The target is a glutaredoxin, a member of a family of small thiol-disulfide redox proteins. Its sequence is: MGIELYALDSCPYCEKVHDALSEAGVDYETQWVDALHSERNEVKRVSGQRGVPVLVDDDRGVTMSESENILRYVDQTLA

The site spans several loops and the helices and strands beside them. One side holds the Cys-Pro-Tyr-Cys motif, flanked by acidic residues and a tryptophan. The other offers small hydrophobic patches, a histidine and basic side chains.

The binder is an antibody Fv, numbered sequentially along each chain, and it starts as: VH: QVQLVQSGAEVKKPGSSVKVSCKASGGTSALPLIHWVRQAPGQGLEYLGYIGTMRQNANYNEKFKGRVTITADKSTSTAYMELSSLRSEDTAVYYCARPSDFEDPLDLHYWGQGTMVTVSS VL: DVVMTQSPLSLPVTLGQPASISCRSSQSLLDDDGITYLYWFQQRPGQSPRRLIYKASNRDSGVPDRFSGSGSGTDFTLKISRVEAEDVGVYYCMQSYHYPPTFGQGTKLEIK

Binder residues carry the prefix VH or VL. Every structure and outcome here comes from predicting the complex and evaluating its interface, and none is measured. Each variant is compared with the parent, meaning the best design so far.

Changing VL Tyr99 to Leu in CDR-L3 is expected to leave affinity about the same. Both side chains rest against target Leu36, which suggests that this hydrophobic contact does not require an aromatic ring. The parent keeps its tyrosine.

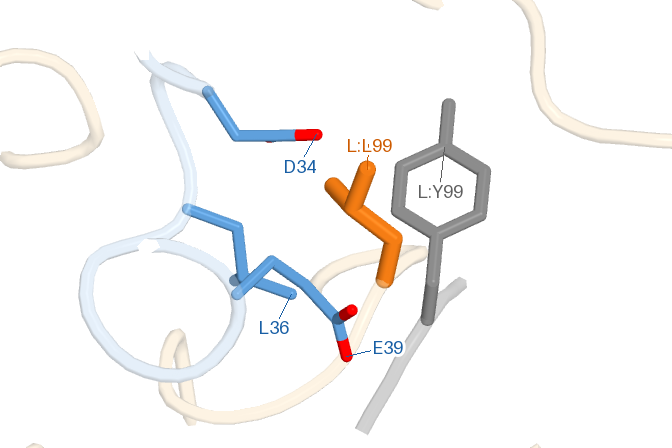
VL Tyr99 to Leu, with the old side chain in gray, the new one in orange, and target Asp34, Leu36 and Glu39 in blue. These views use one predicted model apiece and draw its polar contacts as dashes; the text counts only contacts that most of the models share.

VH Met54 to Ser, in CDR-H2, brings no predicted gain or loss. Methionine lies against target Asp9 and Trp32. Serine gives up that packing and hydrogen bonds to target Asp9 and Glu15, while the backbone bond to Asp9 persists. The polar contacts may simply offset the lost packing, and methionine stays.

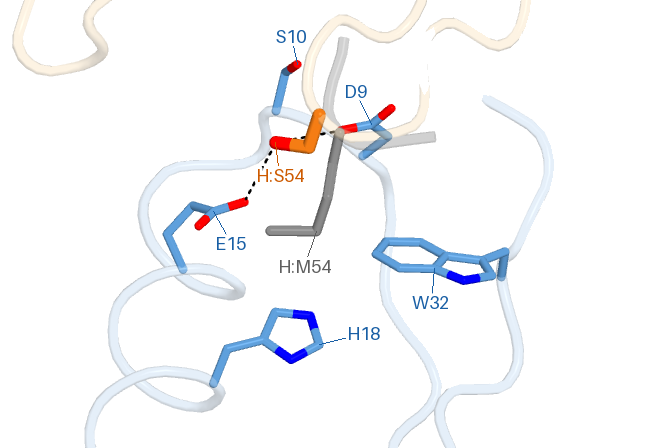
VH Met54 to Ser, with target Asp9, Ser10, Glu15, His18 and Trp32.

In CDR-H1, VH Leu31 to Arg is expected neither to help nor to hurt. Either residue only grazes target Ser10, so the added charge finds no partner. Elsewhere, VH Thr53 loses its hydrogen bonds to target Asp9 and Ser10, while VH Leu33 gains one to Ser10 and VL Tyr37 gains one to target His37. The mutation is not kept.

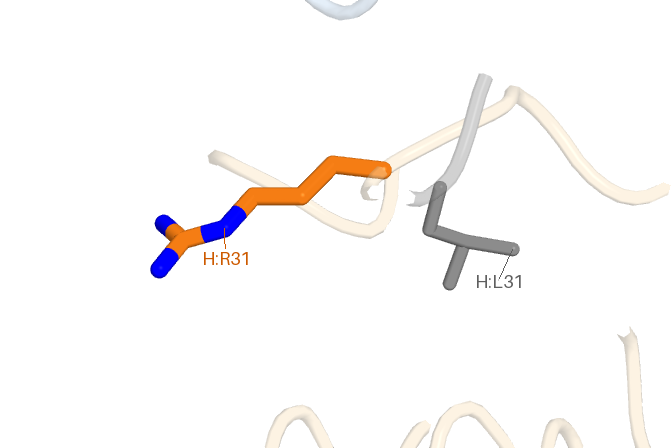
VH Leu31 to Arg, with no target residue near enough to draw.

VH Pro32 to Arg, also in CDR-H1, is predicted to stabilize the complex greatly. Proline hardly reaches target Ser10. Arginine hydrogen bonds with that serine, packs against it and target Pro12, and forms a salt bridge with target Glu15. Other contacts shift too, with VH Tyr50 now bonding to the backbone of target Ala35. Replacing proline frees a backbone NH and supplies a long, positive side chain beside an acidic surface, and both may contribute. This variant becomes the parent.

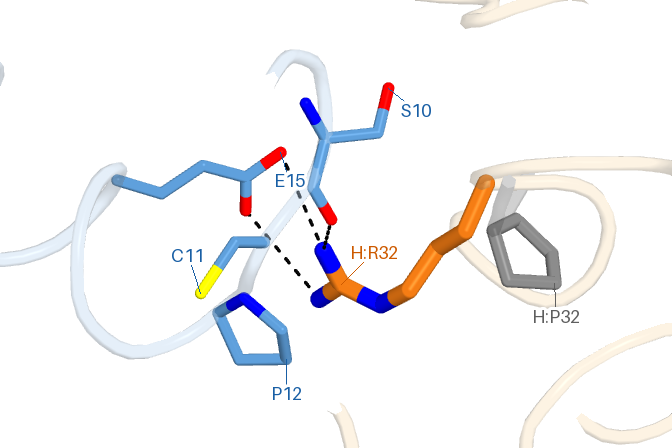
VH Pro32 to Arg, with target Ser10, Cys11, Pro12 and Glu15.

With VH Asn59 to Phe in CDR-H2, the design ranks about level with the parent. Asparagine hydrogen bonds to target Asp34, whereas phenylalanine merely brushes it. That bond therefore seems dispensable, but the ring offers no advantage and is not adopted.

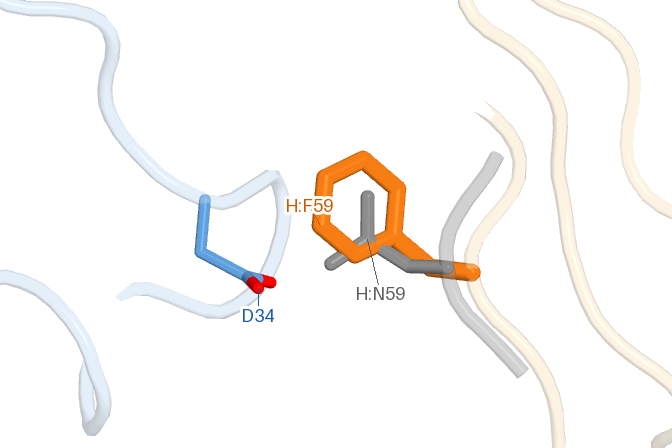
VH Asn59 to Phe, beside target Asp34.

VL Pro101 to Val, in CDR-L3, makes little difference to predicted affinity. Proline touches target Leu36, and valine has no lasting contact with the target. The loss may be tolerated because other binder residues also cover that leucine. The parent is unchanged.

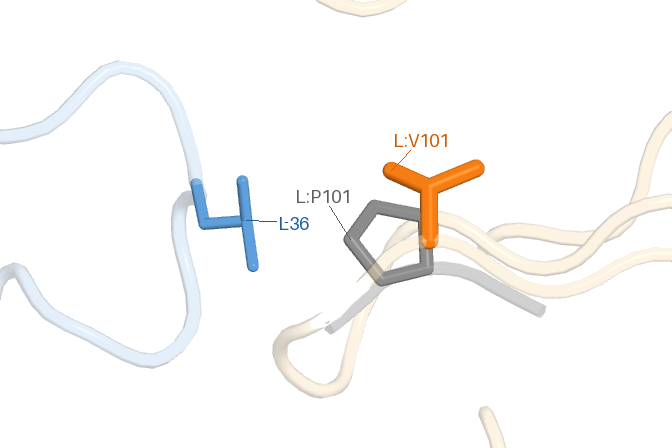
VL Pro101 to Val, beside target Leu36.

Together, VH Gly52 to Ala and VH Leu106 to Gln are expected to hurt. The alanine in CDR-H2 presses on target Asp9, which glycine scarcely meets, and adjacent VH Thr53 loses a hydrogen bond to target Ser10. In CDR-H3, glutamine keeps leucine's contact with target Leu36 and adds a bond to the backbone of target His37. The methyl group may crowd the loop, or the polar amide may suit a hydrophobic patch poorly, but this variant cannot separate the two. Both are dropped.

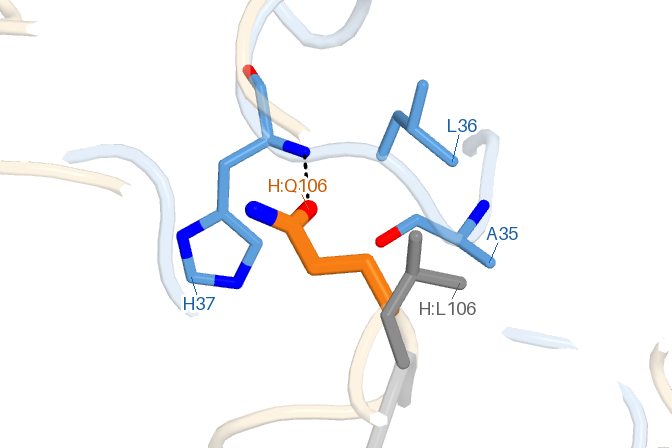
VH Leu106 to Gln, with target Ala35, Leu36 and His37.

VH Arg32 to Lys gives a predicted loss. Lysine preserves the salt bridge with target Glu15 and the bond from its own backbone to target Ser10. It lacks arginine's packing against target Ser10 and Pro12, along with the further bond to the serine's backbone. Positive charge alone appears insufficient, and the broad, flat guanidinium group probably fits this surface better. Arginine stays.

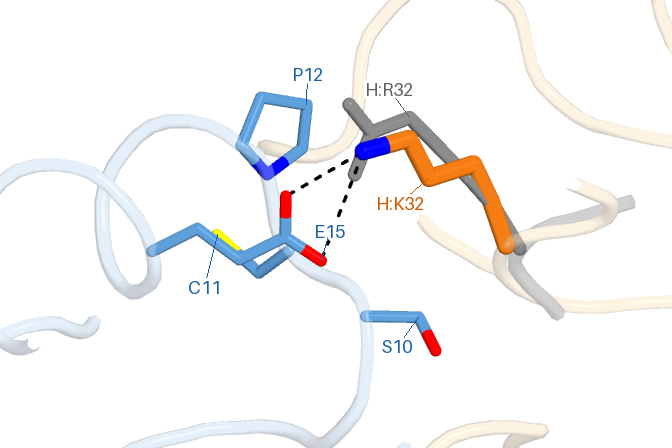
VH Arg32 to Lys, with target Ser10, Cys11, Pro12 and Glu15.

A variant pairing VH Leu33 to Phe with VH Tyr50 to Thr ranks worse than the parent. In CDR-H1, leucine touches only target Leu8, while phenylalanine also reaches target Asp9, Ser10 and Ala35. In CDR-H2, tyrosine lies against target Asp34 and Ala35 and bonds to the alanine's backbone, and the shorter threonine keeps none of this. The cost could come from the missing tyrosine, from crowding by the new ring, or from both. Neither mutation is carried forward.

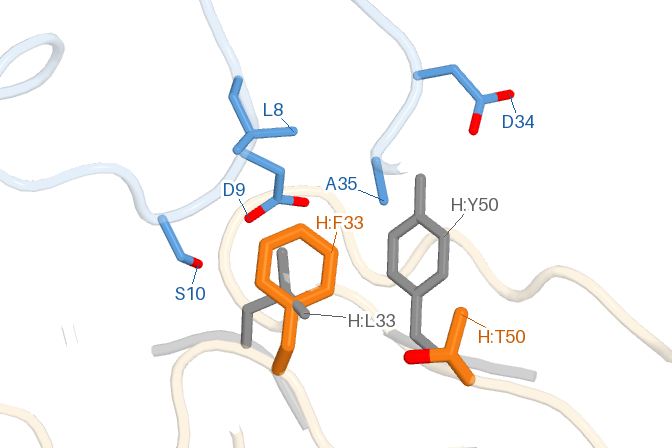
VH Leu33 to Phe and VH Tyr50 to Thr, with target Leu8, Asp9, Ser10, Asp34 and Ala35.

In CDR-L1, VL Asp32 to Tyr is predicted to destabilize the complex. Aspartate forms salt bridges with target Lys44 and Arg50, while tyrosine makes no consistent contact. A neutral ring presumably cannot replace a carboxylate facing this basic patch, so the parent retains the aspartate.

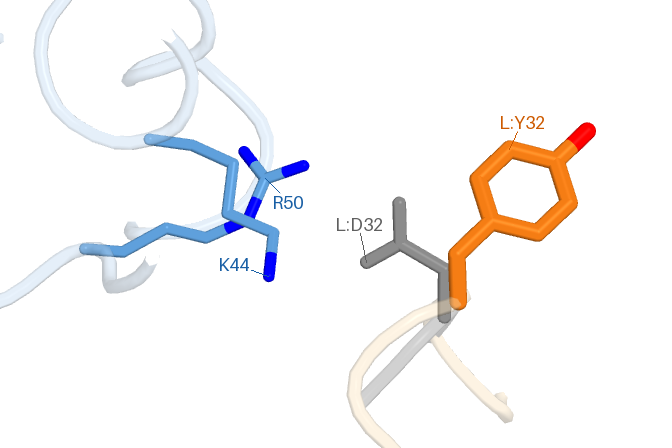
VL Asp32 to Tyr, with target Lys44 and Arg50.

VH Met54 to Glu is expected to enhance affinity. Glutamate keeps methionine's backbone bonds to target Asp9 and Ser10 and its contact with target Trp32. It also packs against Ser10 and bonds to that serine's backbone, while VH Thr53 regains a backbone bond to target Asp9. The new carboxylate sits close to the like charge of Asp9, but the added contacts apparently outweigh the repulsion. Serine, tried here on an earlier parent, may have been too short to combine hydrogen bonding with packing. This variant is the new parent.

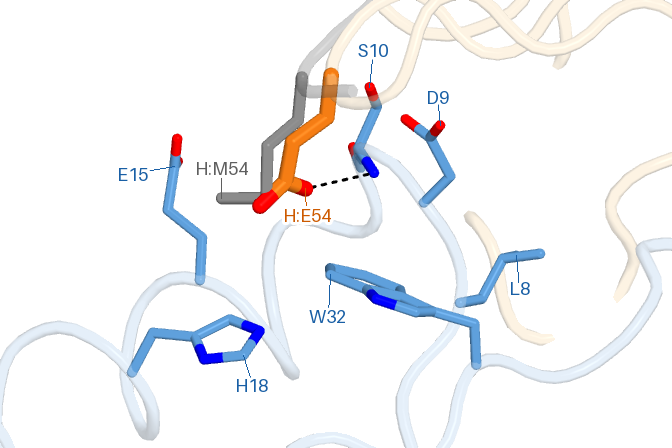
VH Met54 to Glu, with target Leu8, Asp9, Ser10, Glu15, His18 and Trp32.

VH Glu103 to Asp, in CDR-H3, is predicted to be roughly neutral. Both residues bond to target His37 through their own backbone, which probably explains why a shorter side chain matters little. Glutamate remains.

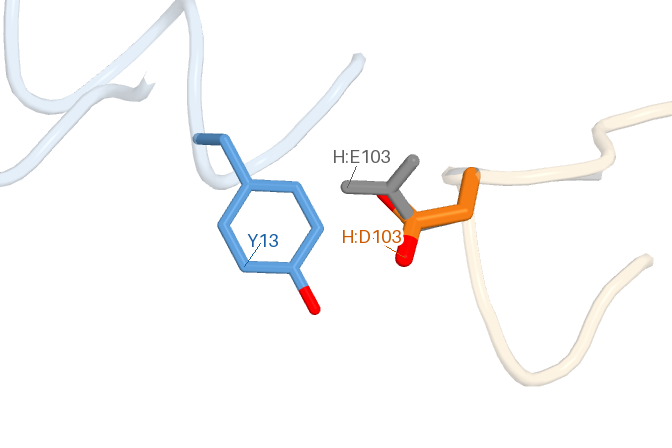
VH Glu103 to Asp, beside target Tyr13.

At the next position, VH Asp104 to Arg is expected to reduce affinity. Neither residue holds a stable contact with the target, so direct contacts do not explain the result. VH Glu54 does come close to the like charge of target Glu15, and the charge reversal may act indirectly. The mutation is discarded.

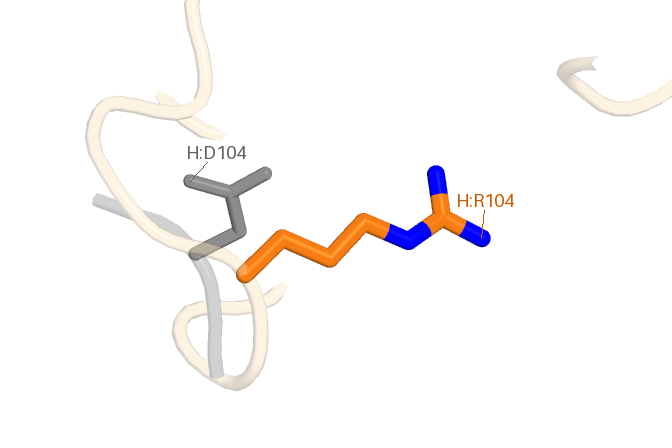
VH Asp104 to Arg, with no target residue close enough to show.

Combining VH Arg55 to Trp with VL Tyr37 to His yields a predicted gain. In CDR-H2, tryptophan retains arginine's contacts with target Asp9 and Trp32, extends the packing to target His18, and hydrogen bonds to target Glu15. In CDR-L1, histidine still rests on target His37 but lacks tyrosine's hydrogen bond. Meanwhile VH Glu54 settles against target Glu15 despite their like charges, and VH Arg32 loses its salt bridge to that residue. This variant alone cannot assign the gain to either mutation, and both pass into the new parent.

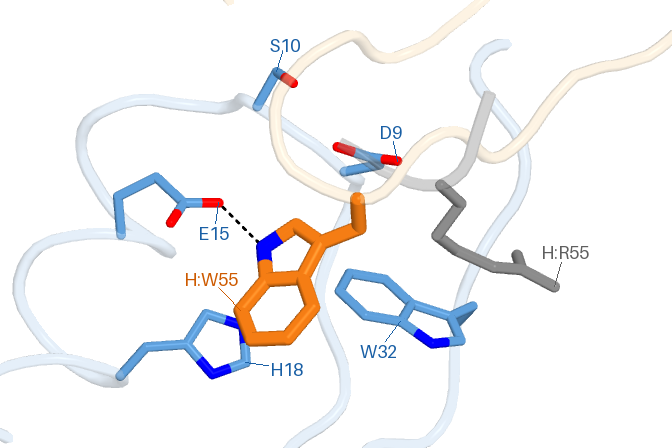
VH Arg55 to Trp, with target Asp9, Ser10, Glu15, His18 and Trp32.

Reverting VH Trp55 to Arg is expected to hurt. The packing with target His18 and the hydrogen bond to target Glu15 disappear, and the return of the VH Arg32 salt bridge does not make up for the change. Because VL His37 stays in place, this comparison isolates a benefit from tryptophan, probably because its indole offers both a wide flat face and a hydrogen bond donor. The histidine's own effect remains unknown. Tryptophan is retained.

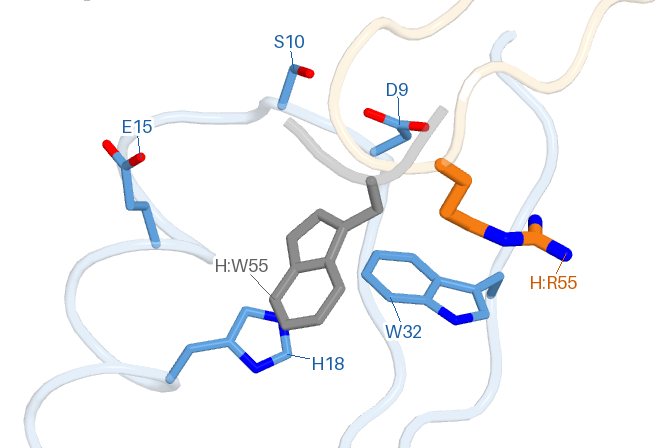
VH Trp55 to Arg, with target Asp9, Ser10, Glu15, His18 and Trp32.

Reverting VH Glu54 to Met gives a design that ranks worse. Methionine keeps the backbone bonds to target Asp9 and Ser10 and removes the like charge beside target Glu15, and VH Arg32 recovers its salt bridge. However, the packing against Glu15 is lost, as is the hydrogen bond from VH Trp55 to it. Glutamate may help position its neighbor, so judging it by charge alone would mislead. It stays in the parent.

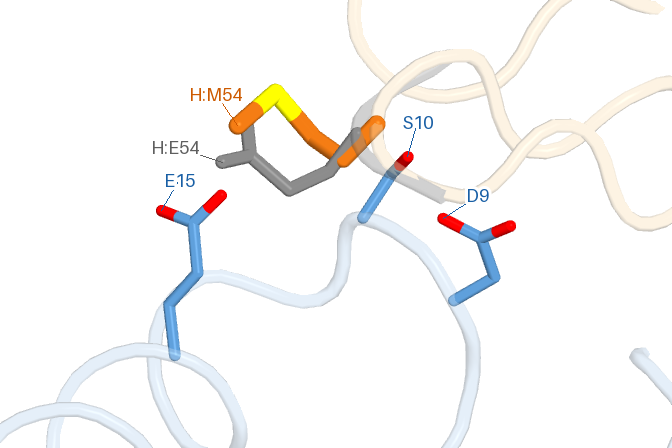
VH Glu54 to Met, with target Asp9, Ser10 and Glu15.

VH Leu33 to Trp is predicted to destabilize the complex. Where leucine meets only target Leu8, tryptophan also touches target Asp9, Ser10 and Cys11 and bonds to the aspartate's backbone. Yet VH Tyr50 loses its packing with target Asp34, and VH Phe102 loses target Cys11. The bulky ring seems to gain its contacts at the expense of those around it, and leucine is kept.

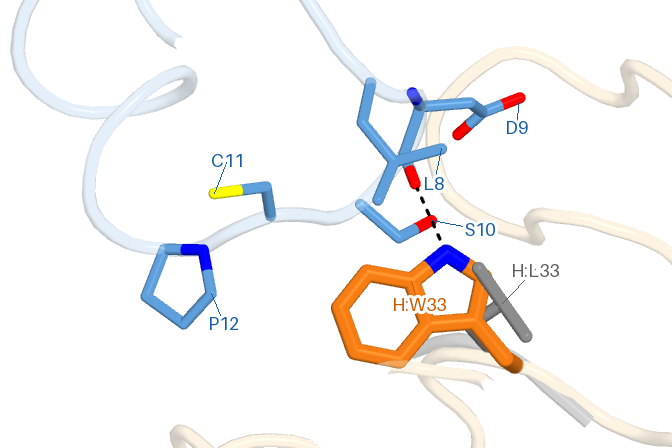
VH Leu33 to Trp, with target Leu8, Asp9, Ser10, Cys11 and Pro12.

VH Leu33 to Trp together with VH Glu103 to Asp brings a predicted loss. Tryptophan again spreads beyond target Leu8 onto the adjoining loop, while either acidic residue only skims target Tyr13. VH Arg32 comes away from target Pro12, VH Phe102 from target Cys11, and VL Asp33 loses its salt bridge to target Lys44. Tryptophan is the likelier cause, since it ranks worse on its own and the aspartate alone is neutral on an earlier parent. Neither is adopted.

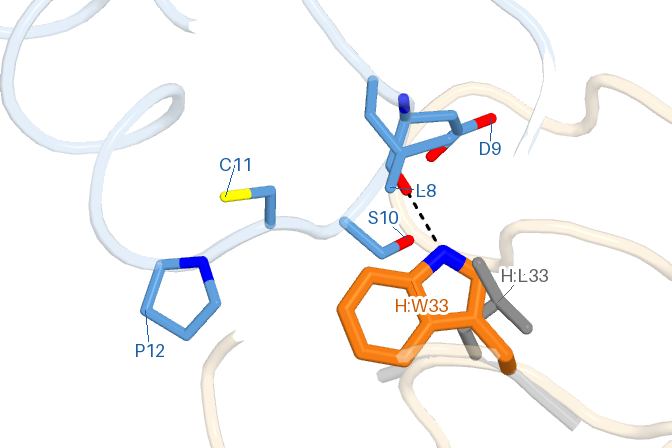
VH Leu33 to Trp in the double variant, with target Leu8, Asp9, Ser10, Cys11 and Pro12.

The best design overall carries VH Pro32 to Arg, VH Met54 to Glu, VH Arg55 to Trp and VL Tyr37 to His. It ranks far better than the start, and its interface is predicted with moderate confidence. Its sequence is: VH: QVQLVQSGAEVKKPGSSVKVSCKASGGTSALRLIHWVRQAPGQGLEYLGYIGTEWQNANYNEKFKGRVTITADKSTSTAYMELSSLRSEDTAVYYCARPSDFEDPLDLHYWGQGTMVTVSS VL: DVVMTQSPLSLPVTLGQPASISCRSSQSLLDDDGITHLYWFQQRPGQSPRRLIYKASNRDSGVPDRFSGSGSGTDFTLKISRVEAEDVGVYYCMQSYHYPPTFGQGTKLEIK

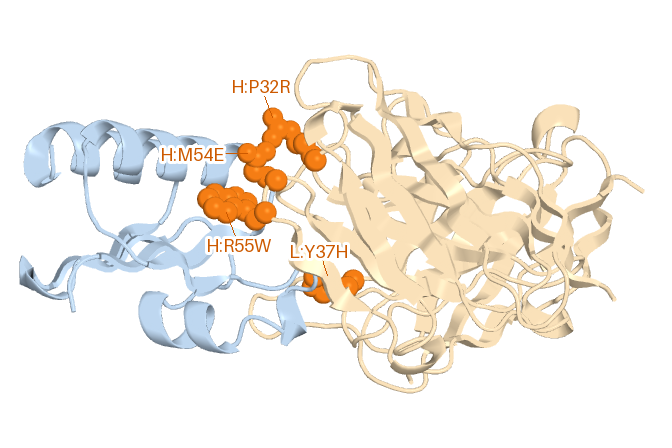
The whole final complex, with the target in pale blue, the binder in pale orange, and the side chains that differ from the start as orange spheres.

The predictions favor a binder that grips the target's Asp9 and Ser10 loop with backbone hydrogen bonds from CDR-H1 and CDR-H2, supported by side chains that pack around it. They prefer arginine to proline or lysine at VH position 32, against target Pro12. At VH position 54 they favor glutamate, despite its acidic surroundings, and at VH position 55 a tryptophan that reaches target Glu15, His18 and Trp32. On the other side of the site, they favor a carboxylate at VL position 32, facing target Lys44 and Arg50.

Between these regions, the favored design has a modest hydrophobic side chain, VH Leu33, against target Leu8. It also keeps VH Tyr50 and VH Leu106 over target Asp34 to Leu36, and the small VH Gly52, though these three are tested only in paired mutations. The changes to avoid, by these predictions, are a bulky ring at VH position 33, a positive charge at VH position 104 and loss of the acid at VL position 32.